# Interface edits in a nanobody against an Hpt domain-containing protein

The target was an Hpt domain-containing protein from Chitinibacteraceae.

Target sequence: MGVEQDALRPALLDAELASVERALTEVRMQIGMDLRAELLGAFLPLLQETMQRLPVALAAGEAEQAVRYAHKLKGAALQLGAGQLADGCRQIEAAARGGLLDTAAAALPRVLQLGHGLLSRLKSQ

Starting nanobody, numbered sequentially along the chain: QVQLVESGGGLVQAGDSLRLSCAASGLTDGLEFMGWFRQAPGREREFVASINDSGFTIYGTDSVKGRFAISRDNAKNTMYLQMNSLKPEDTAVYYCAAARDLRSVLDYDYWGQGTQVTVSS

This is the structural model for those sequences.
């Protein structure tokens, strides 16, 4: 989109990916089980569905649906170590719970950009 | 302070089913993450499955996927593990775990005392 807001900041997406990889490594080191396929297998479909449906719910004024999508993705993102994505989801969730749908919609572009970036980078592995 | 109590364990034969329950009580507000772990004698603790308050689920290994189903009733603060087609290798003490904030699948704050599941061949 515009140069002013190029949310595809390579360093930010790279940092988010590194955090996810650290979380996957930590699980493997602590329990001796490689859960990469299981965690990504659960996470990536949820991420894809949320990227498709959350914008629609916000545009339709469906606050309860937006809360559910944002909350669900936030929880999954935390389990994967995707802290930046989780923070964006938390902002949308809080705004939507308060009925502030314009505020929630303003936070959406960052979530979509991080989410699509993660989808692209984690699917190709 | 949260207390977790597992129930539903027992002695069964291979191929049988069991349903485990984990009831949370105390200060349960914001208890977003719950999970099941198991430990057989002389072995390391093994992750079985987890669920958050939105129903997002993760299963441990292929050996449990398709046979076990985790679920959760948020109104009752209770988590369940339906275990079908049980095998002798599923014999273990099963532990319930819960957390308000979770950085990884192992980062749980509260643990139950465990319930024994024994599967005879």
């Amino acid at each position: 989109m515009g140069v002013e807001q190029d949310a595809l900041r390579p360093a930010l997406l790279d940092a988010e990916l590194a955090s996810v990889e650290r979380a996957l490594t930590e699980v493997r080191m602590q329990i001796g089980m490689d859960l990469r396929a299981e965690l990504l297998g659960a996470f990536l479909p949820l991420l894809q569905e949320t990227m498709q449906r959350l914008p629609v719910a916000l545009a339709a004024g469906e606050a309860e649906q937006a809360v559910r999508y944002a909350h669900k993705l936030k929880g999954a993102a935390l389990q994967l170590g995707a802290g930046q994505l989780a923070d964006g989801c938390r902002q949308i969730e809080a705004a939507a719970r308060g009925g502030l749908l314009d505020t929630a919609a303003a936070a959406l572009p960052r979530v979509l950009q991080l989410g699509h970036g993660l989808l692209s980078r984690l699917k190709s592995q | 302070q949260v207390q977790l109590v597992e129930s539903g364990g027992g002695l069964v034969q291979a191929g049988d089913s069991l349903r485990l329950s984990c009831a949370a009580s105390g200060l349960t507000d914001g208890l977003e993450f719950m999970g099941w772990f198991r430990q057989a004698p002389g072995r390391e603790r093994e992750f079985v499955a987890s669920i958050n308050d939105s129903g997002f689920t993760i299963y441990g290994t292929d050996s449990v996927k398709g046979r076990f189903a985790i679920s959760r009733d948020n109104a009752k603060n209770t988590m369940y593990l339906q275990m079908n087609s049980l095998k002798p290798e599923d014999t273990a003490v099963y532990y319930c775990a819960a957390a308000r904030d979770l950085r990884s699948v192992l980062d749980y704050d509260y643990w139950g005392q465990g319930t024994q599941v024994t599967v005879s061949s």

All structures and binding outcomes described here were predicted, not measured.

## CDR contacts around target Gln79 and His71

The first mutant carried Phe33His in CDR1, where phenylalanine had rested against target Gly75 and Gln79. The edit was predicted to be tolerated, and the starting design remained the template, the best design so far. Histidine lost Gly75 but touched and hydrogen-bonded to Gln79, perhaps an even trade.

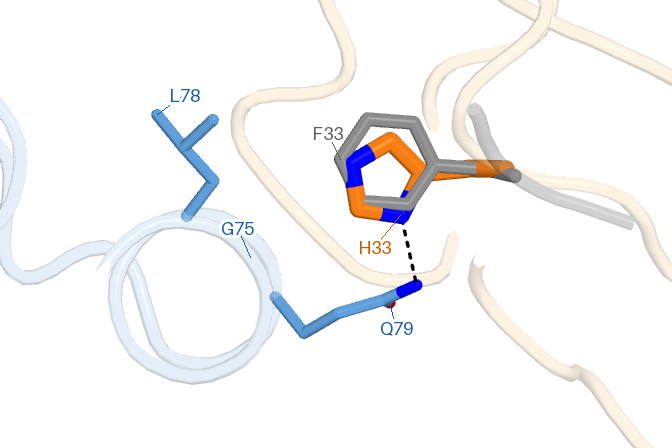
Phe33His is shown with the old side chain in gray, the new one in orange, and target Gly75, Leu78 and Gln79 in blue. Only one of the repeated predictions is pictured each time, with dashes for its possible hydrogen bonds; the text follows the consensus of the predictions, so the two can differ.

Ser104Asn changed a CDR3 serine that only grazed target Val27 and Gln79. This mutant was computed to be favorable and became the template. Asparagine reached target Glu26, and binder Ser50 gained a hydrogen bond to target Gln79, suggesting that the longer side chain helped seat the binder.

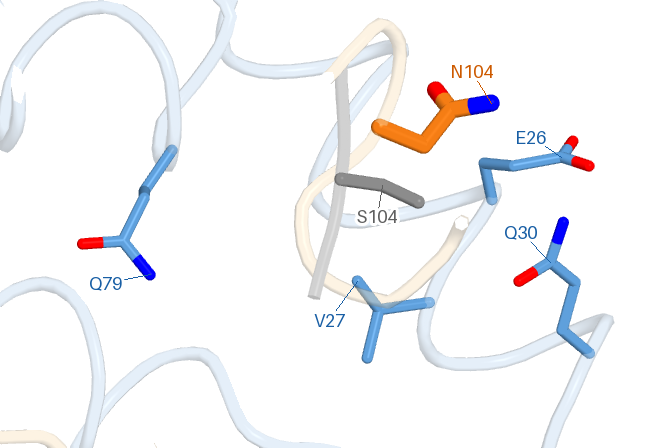
Ser104Asn is shown with target Glu26, Val27, Gln30 and Gln79.

Ser50Thr added a methyl group to the CDR2 residue now bonded to target Gln79. The computed effect was neutral, and serine stayed. Threonine made the same hydrogen bond, probably through the hydroxyl that both residues share.

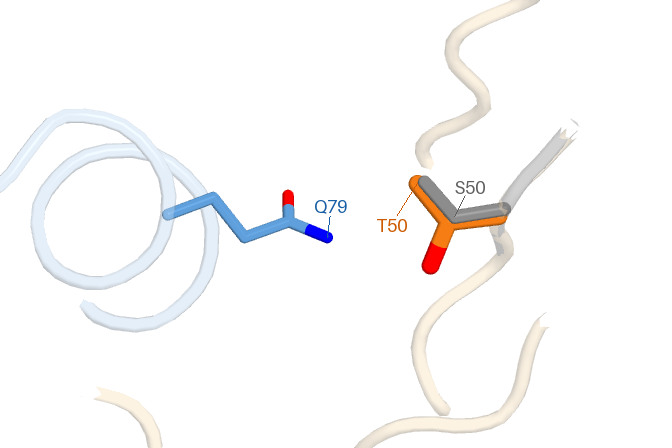
Ser50Thr is shown beside target Gln79.

Asp53Asn removed the charge from a CDR2 residue that touched and hydrogen-bonded to target His71. It was predicted to be severely damaging. Asparagine scarcely reached His71, while binder Glu32 bonded to that histidine and lost its salt bridge to target Lys74. The carboxylate may therefore have organized several neighboring polar contacts.

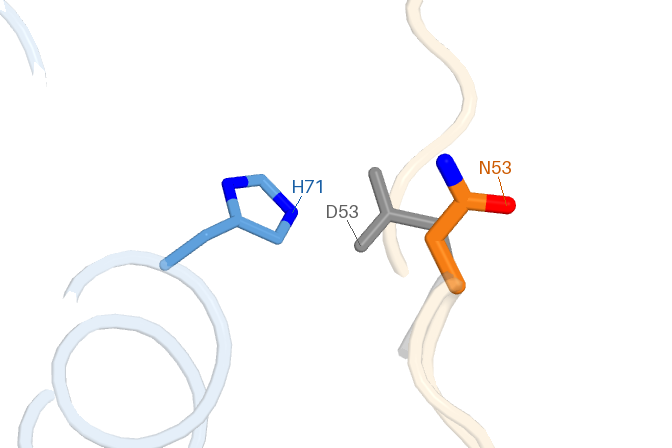
Asp53Asn is shown beside target His71.

In CDR3, Leu102Phe enlarged a side chain lying against target Gln79. The result was computed to be strongly unfavorable. The ring still met Gln79, and binder Lys65 gained a salt bridge to target Glu38, but the losses included binder Ser50's hydrogen bond and binder Phe33's contact with target Gly75. The added bulk probably shifted the binder.

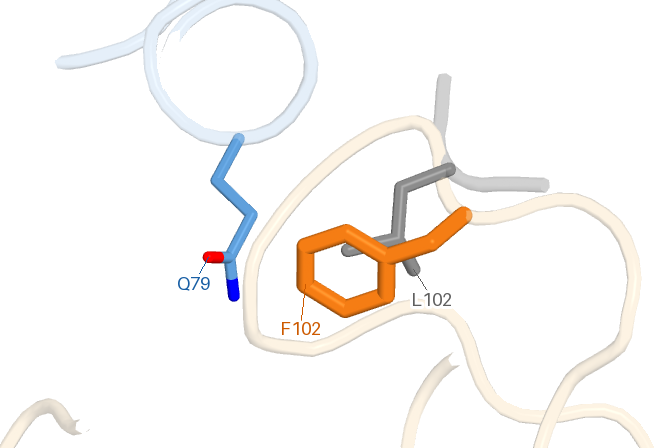
Leu102Phe is shown with target Gln79.

Asn52Asp placed a charge at a CDR2 position that lightly brushed target Lys72, Gly75, Ala76 and Gln79. Predicted to be advantageous, it was carried forward. Aspartate itself made little contact, but binder Phe47, Ile58 and Asn104 gained contacts with target Met33, Gln79 and Ala23, respectively. Attraction to nearby target lysines may have helped, although no new salt bridge appeared.

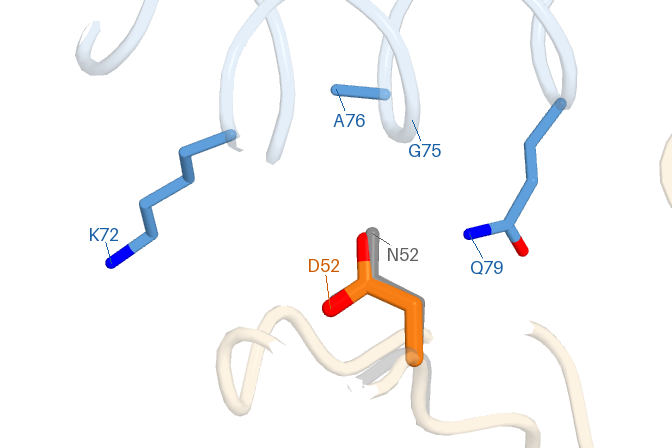
Asn52Asp is shown with target Lys72, Gly75, Ala76 and Gln79.

## The target surface from Ala23 to Phe43

Asn104Ser restored the original serine where asparagine now lay against target Ala23 and Val27. The reversion was computed to be unfavorable, so asparagine stayed. Serine only skimmed target Glu26, binder Val105 lost its backbone hydrogen bond with target Gln79, and binder Leu106 left target Gln30 and Ile31. Asparagine thus seemed to position the adjoining stretch of CDR3.

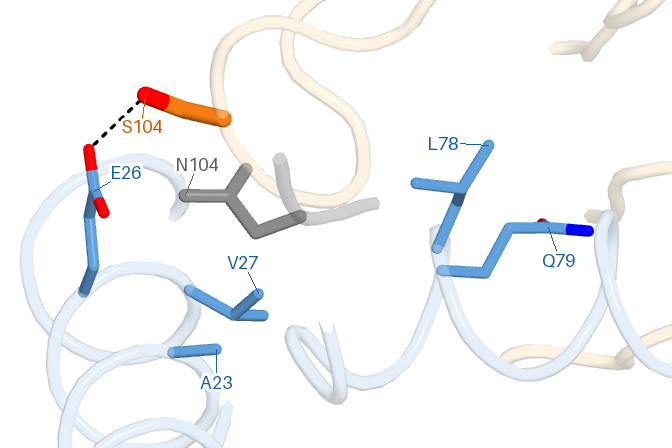
Asn104Ser is shown with target Ala23, Glu26, Val27, Leu78 and Gln79.

Ile58Leu moved the branch point of a CDR2 side chain touching target Glu38, Leu39 and Gln79. It was predicted to be tolerated but was not adopted. Leucine lost Gln79 while keeping the other two contacts, suggesting that a similarly sized aliphatic residue sufficed.

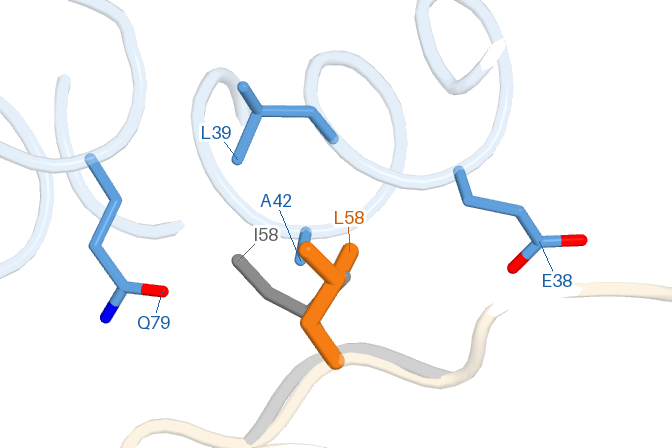
Ile58Leu is shown with target Glu38, Leu39, Ala42 and Gln79.

Leu106Phe introduced a ring where the CDR3 leucine met target Val27, Gln30 and Ile31. This mutant was predicted to be damaging. Phenylalanine kept Val27 but traded the others for target Leu35 and Leu39, and binder Val105 lost its backbone hydrogen bond. The ring was probably too large for the original site.

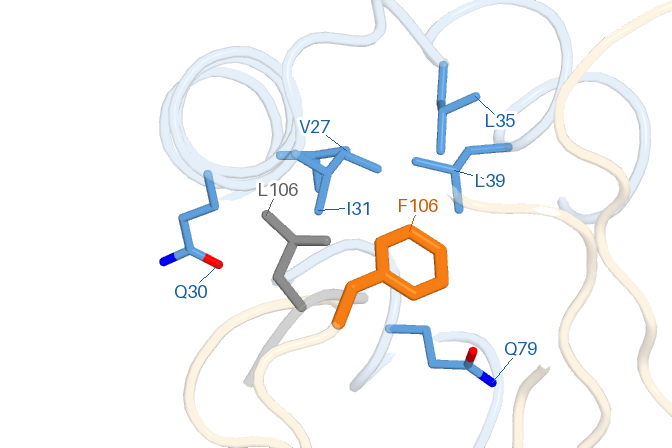
Leu106Phe is shown with target Val27, Gln30, Ile31, Leu35, Leu39 and Gln79.

Tyr59Trp enlarged a CDR2 residue in marginal contact with target Glu38. The edit was computed to be neutral, leaving the template unchanged. Tryptophan was equally peripheral, which likely explained its lack of effect.

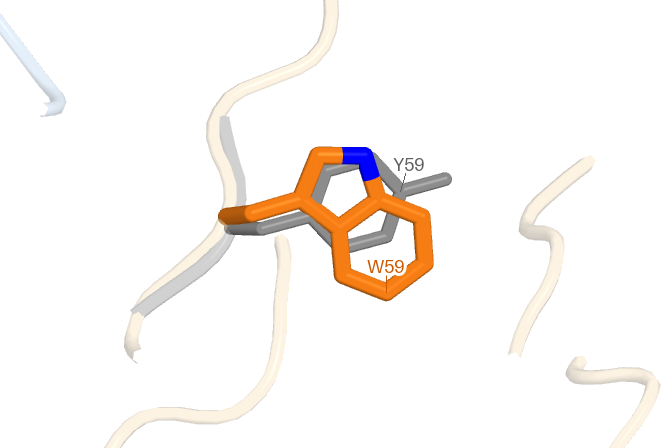
Tyr59Trp is shown with no target residue near enough to draw.

Nearby, Thr57Val replaced a hydroxyl with a methyl group on a residue that hardly reached target Ala42. It was predicted to be tolerated, and threonine was retained. Valine was no more engaged, and binder Phe56 exchanged target Phe43 for Lys72. The hydroxyl appeared dispensable.

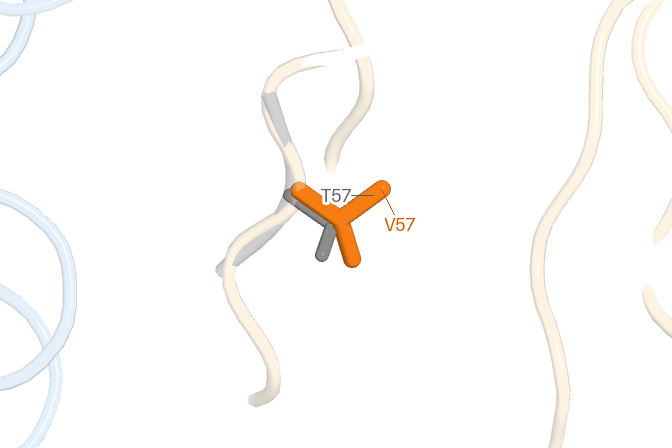
Thr57Val is shown without target residues, none being close enough.

Ile58Trp put a much larger side chain in place of the isoleucine against target Glu38, Leu39 and Gln79. The mutant was computed to be highly unfavorable. Tryptophan nevertheless contacted target Leu39, Ala42, Phe43, Ala76 and Gln79, hydrogen-bonding to the last. Binder Phe47 and Phe56 lost target Met33 and Phe43, respectively, so crowding was possible, but the contacts did not fully explain the penalty.

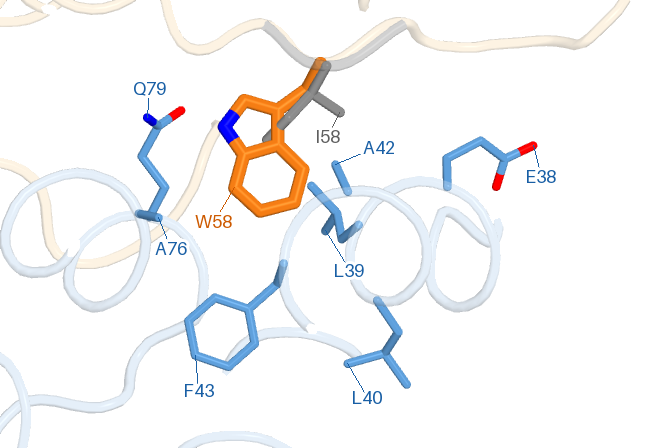
Ile58Trp is shown among target residues including Leu39, Ala42, Phe43, Ala76 and Gln79.

## The target helix from His71 to Gln79

Ser54Gln lengthened a CDR2 residue that sat against target Lys72. It was predicted to be severely damaging. Glutamine lay against target His71 instead, and binder Asn104 lost target Ala23. The position may have had room only for a short side chain.

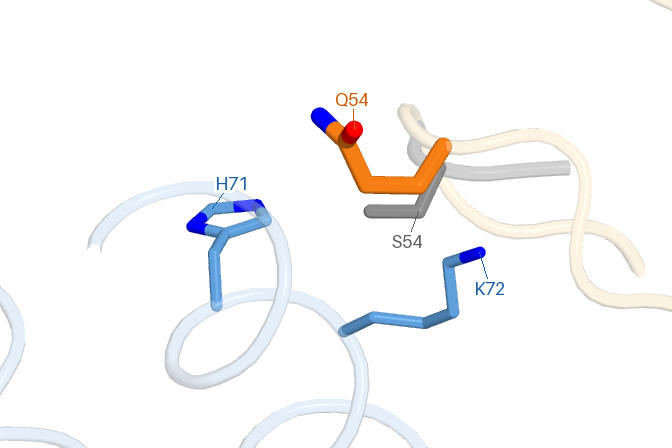
Ser54Gln is shown with target His71 and Lys72.

Phe33Met substituted a flexible chain for the ring that now covered target Gly75, Leu78 and Gln79. The outcome was computed to be unfavorable. Methionine retained only Gln79, and despite new contacts elsewhere, the binder lost its Glu32 salt bridge and Ser50 hydrogen bond. Given the earlier tolerance of histidine, a flat ring seemed to matter.

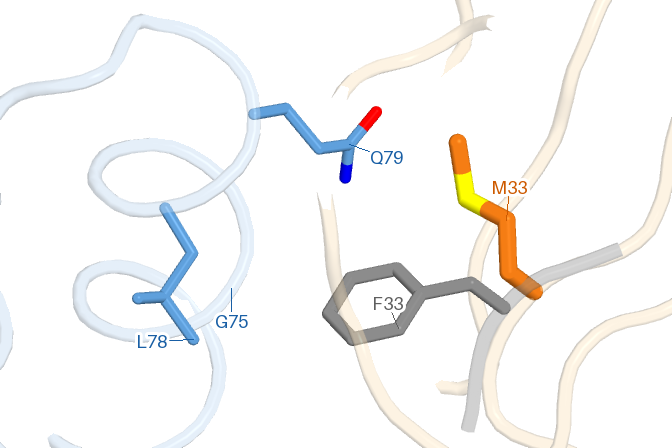
Phe33Met is shown with target Gly75, Leu78 and Gln79.

Leu102Glu exchanged the leucine resting on target Gln79 for an acid. This edit was predicted to be damaging. Glutamate found no stable partner, and binder Ser50 and Ile58 both lost their contacts with target Gln79. The carboxylate probably preferred solvent, whereas leucine offered a nonpolar surface without the bulk of phenylalanine.

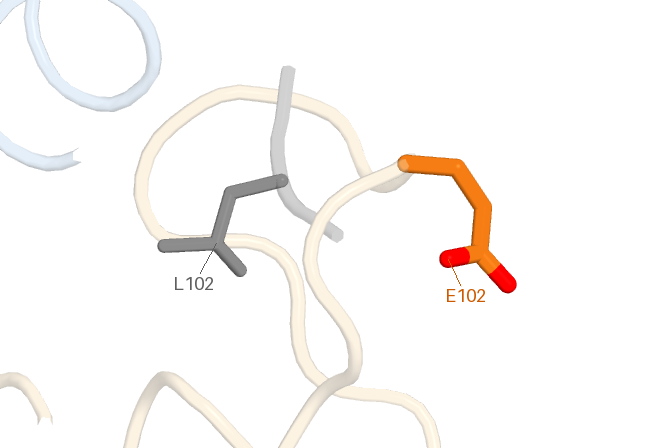
Leu102Glu is shown with the old binder laid onto the new pose and no target residue near enough to draw.

## Contacts with target Val27, Leu78 and their neighbors

Asn104Leu replaced the amide against target Ala23 and Val27 with a hydrocarbon of similar size. It was computed to be strongly unfavorable. Leucine only grazed target Ala23 and Gln79, binder Glu32 lost its salt bridge, and binder Leu106 lost target Gln30. Together with the serine result, this suggested that both polarity and reach mattered.

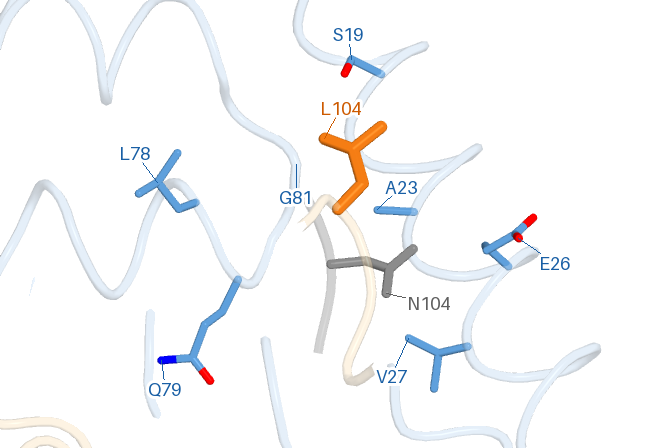
Asn104Leu is shown among target residues including Ala23, Glu26, Val27 and Gln79.

Phe33Val put a short, branched residue in place of the ring over target Gly75, Leu78 and Gln79. The mutant was predicted to be very damaging. Valine made no lasting target contact, and the binder's Glu32 salt bridge and Ser50 hydrogen bond disappeared. It apparently lacked both the flat face of a ring and the reach of methionine.

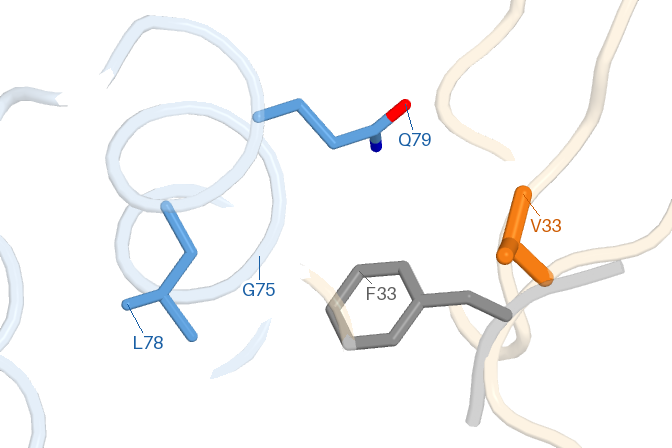
Phe33Val is shown with target Gly75, Leu78 and Gln79.

Leu106Val shortened the side chain touching target Val27, Gln30 and Ile31. The edit was predicted to be advantageous and entered the template. Valine kept all these contacts, while binder Phe56 gained target Lys72 and binder Val105 settled against target Gln79. A smaller residue may have let the loop fit more closely, consistent with the penalty for phenylalanine.

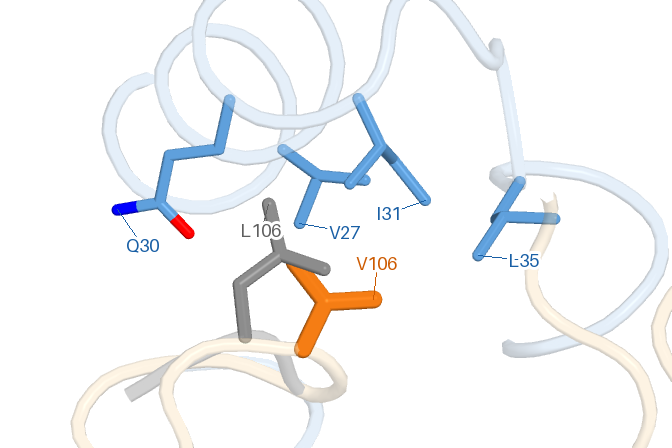
Leu106Val is shown with target Val27, Gln30, Ile31 and Leu35.

## The interface as a whole

The best design combined Asn52Asp, Ser104Asn and Leu106Val, and was computed to be far more favorable than the starting nanobody, with a confidently predicted interface.

Final sequence: QVQLVESGGGLVQAGDSLRLSCAASGLTDGLEFMGWFRQAPGREREFVASIDDSGFTIYGTDSVKGRFAISRDNAKNTMYLQMNSLKPEDTAVYYCAAARDLRNVVDYDYWGQGTQVTVSS

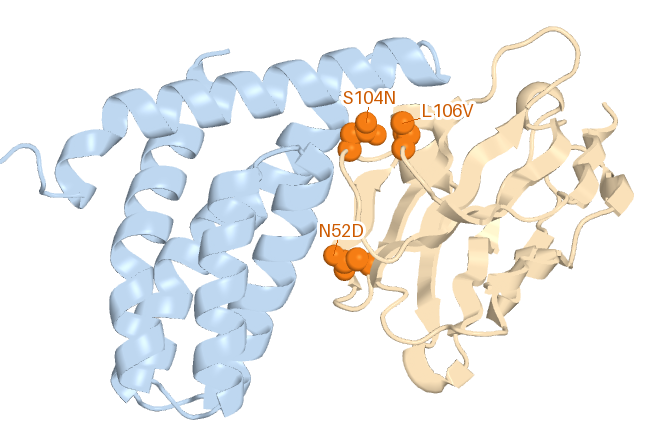
The final complex is shown with the target in pale blue, the binder in pale orange and the side chains that differ from the start as orange spheres.

The predictions favored a binder that surrounded target Gln79 with a ring at position 33, a small hydroxyl residue at 50, a medium aliphatic residue at 58, leucine at 102 and a backbone hydrogen bond from Val105. Near target His71 and Lys72, they favored aspartates at binder positions 52 and 53 and serine at 54. Against the target helix bearing Val27, they preferred asparagine at binder position 104 and a compact valine at 106.

The modelled interface also included packing by binder Glu46, Phe47 and Phe56, and salt bridges from binder Glu32 and Arg103 to target Lys74 and Glu26, respectively, although none of these positions was varied. Binder positions 57 and 59 accepted conservative edits without benefit.

The predictions argued against larger side chains at binder positions 54, 58, 102 and 106, an acid at 102, serine or leucine at 104, and loss of the ring at 33 or the charge at 53. Overall, they favored a close fit that preserved the polar contacts over added bulk.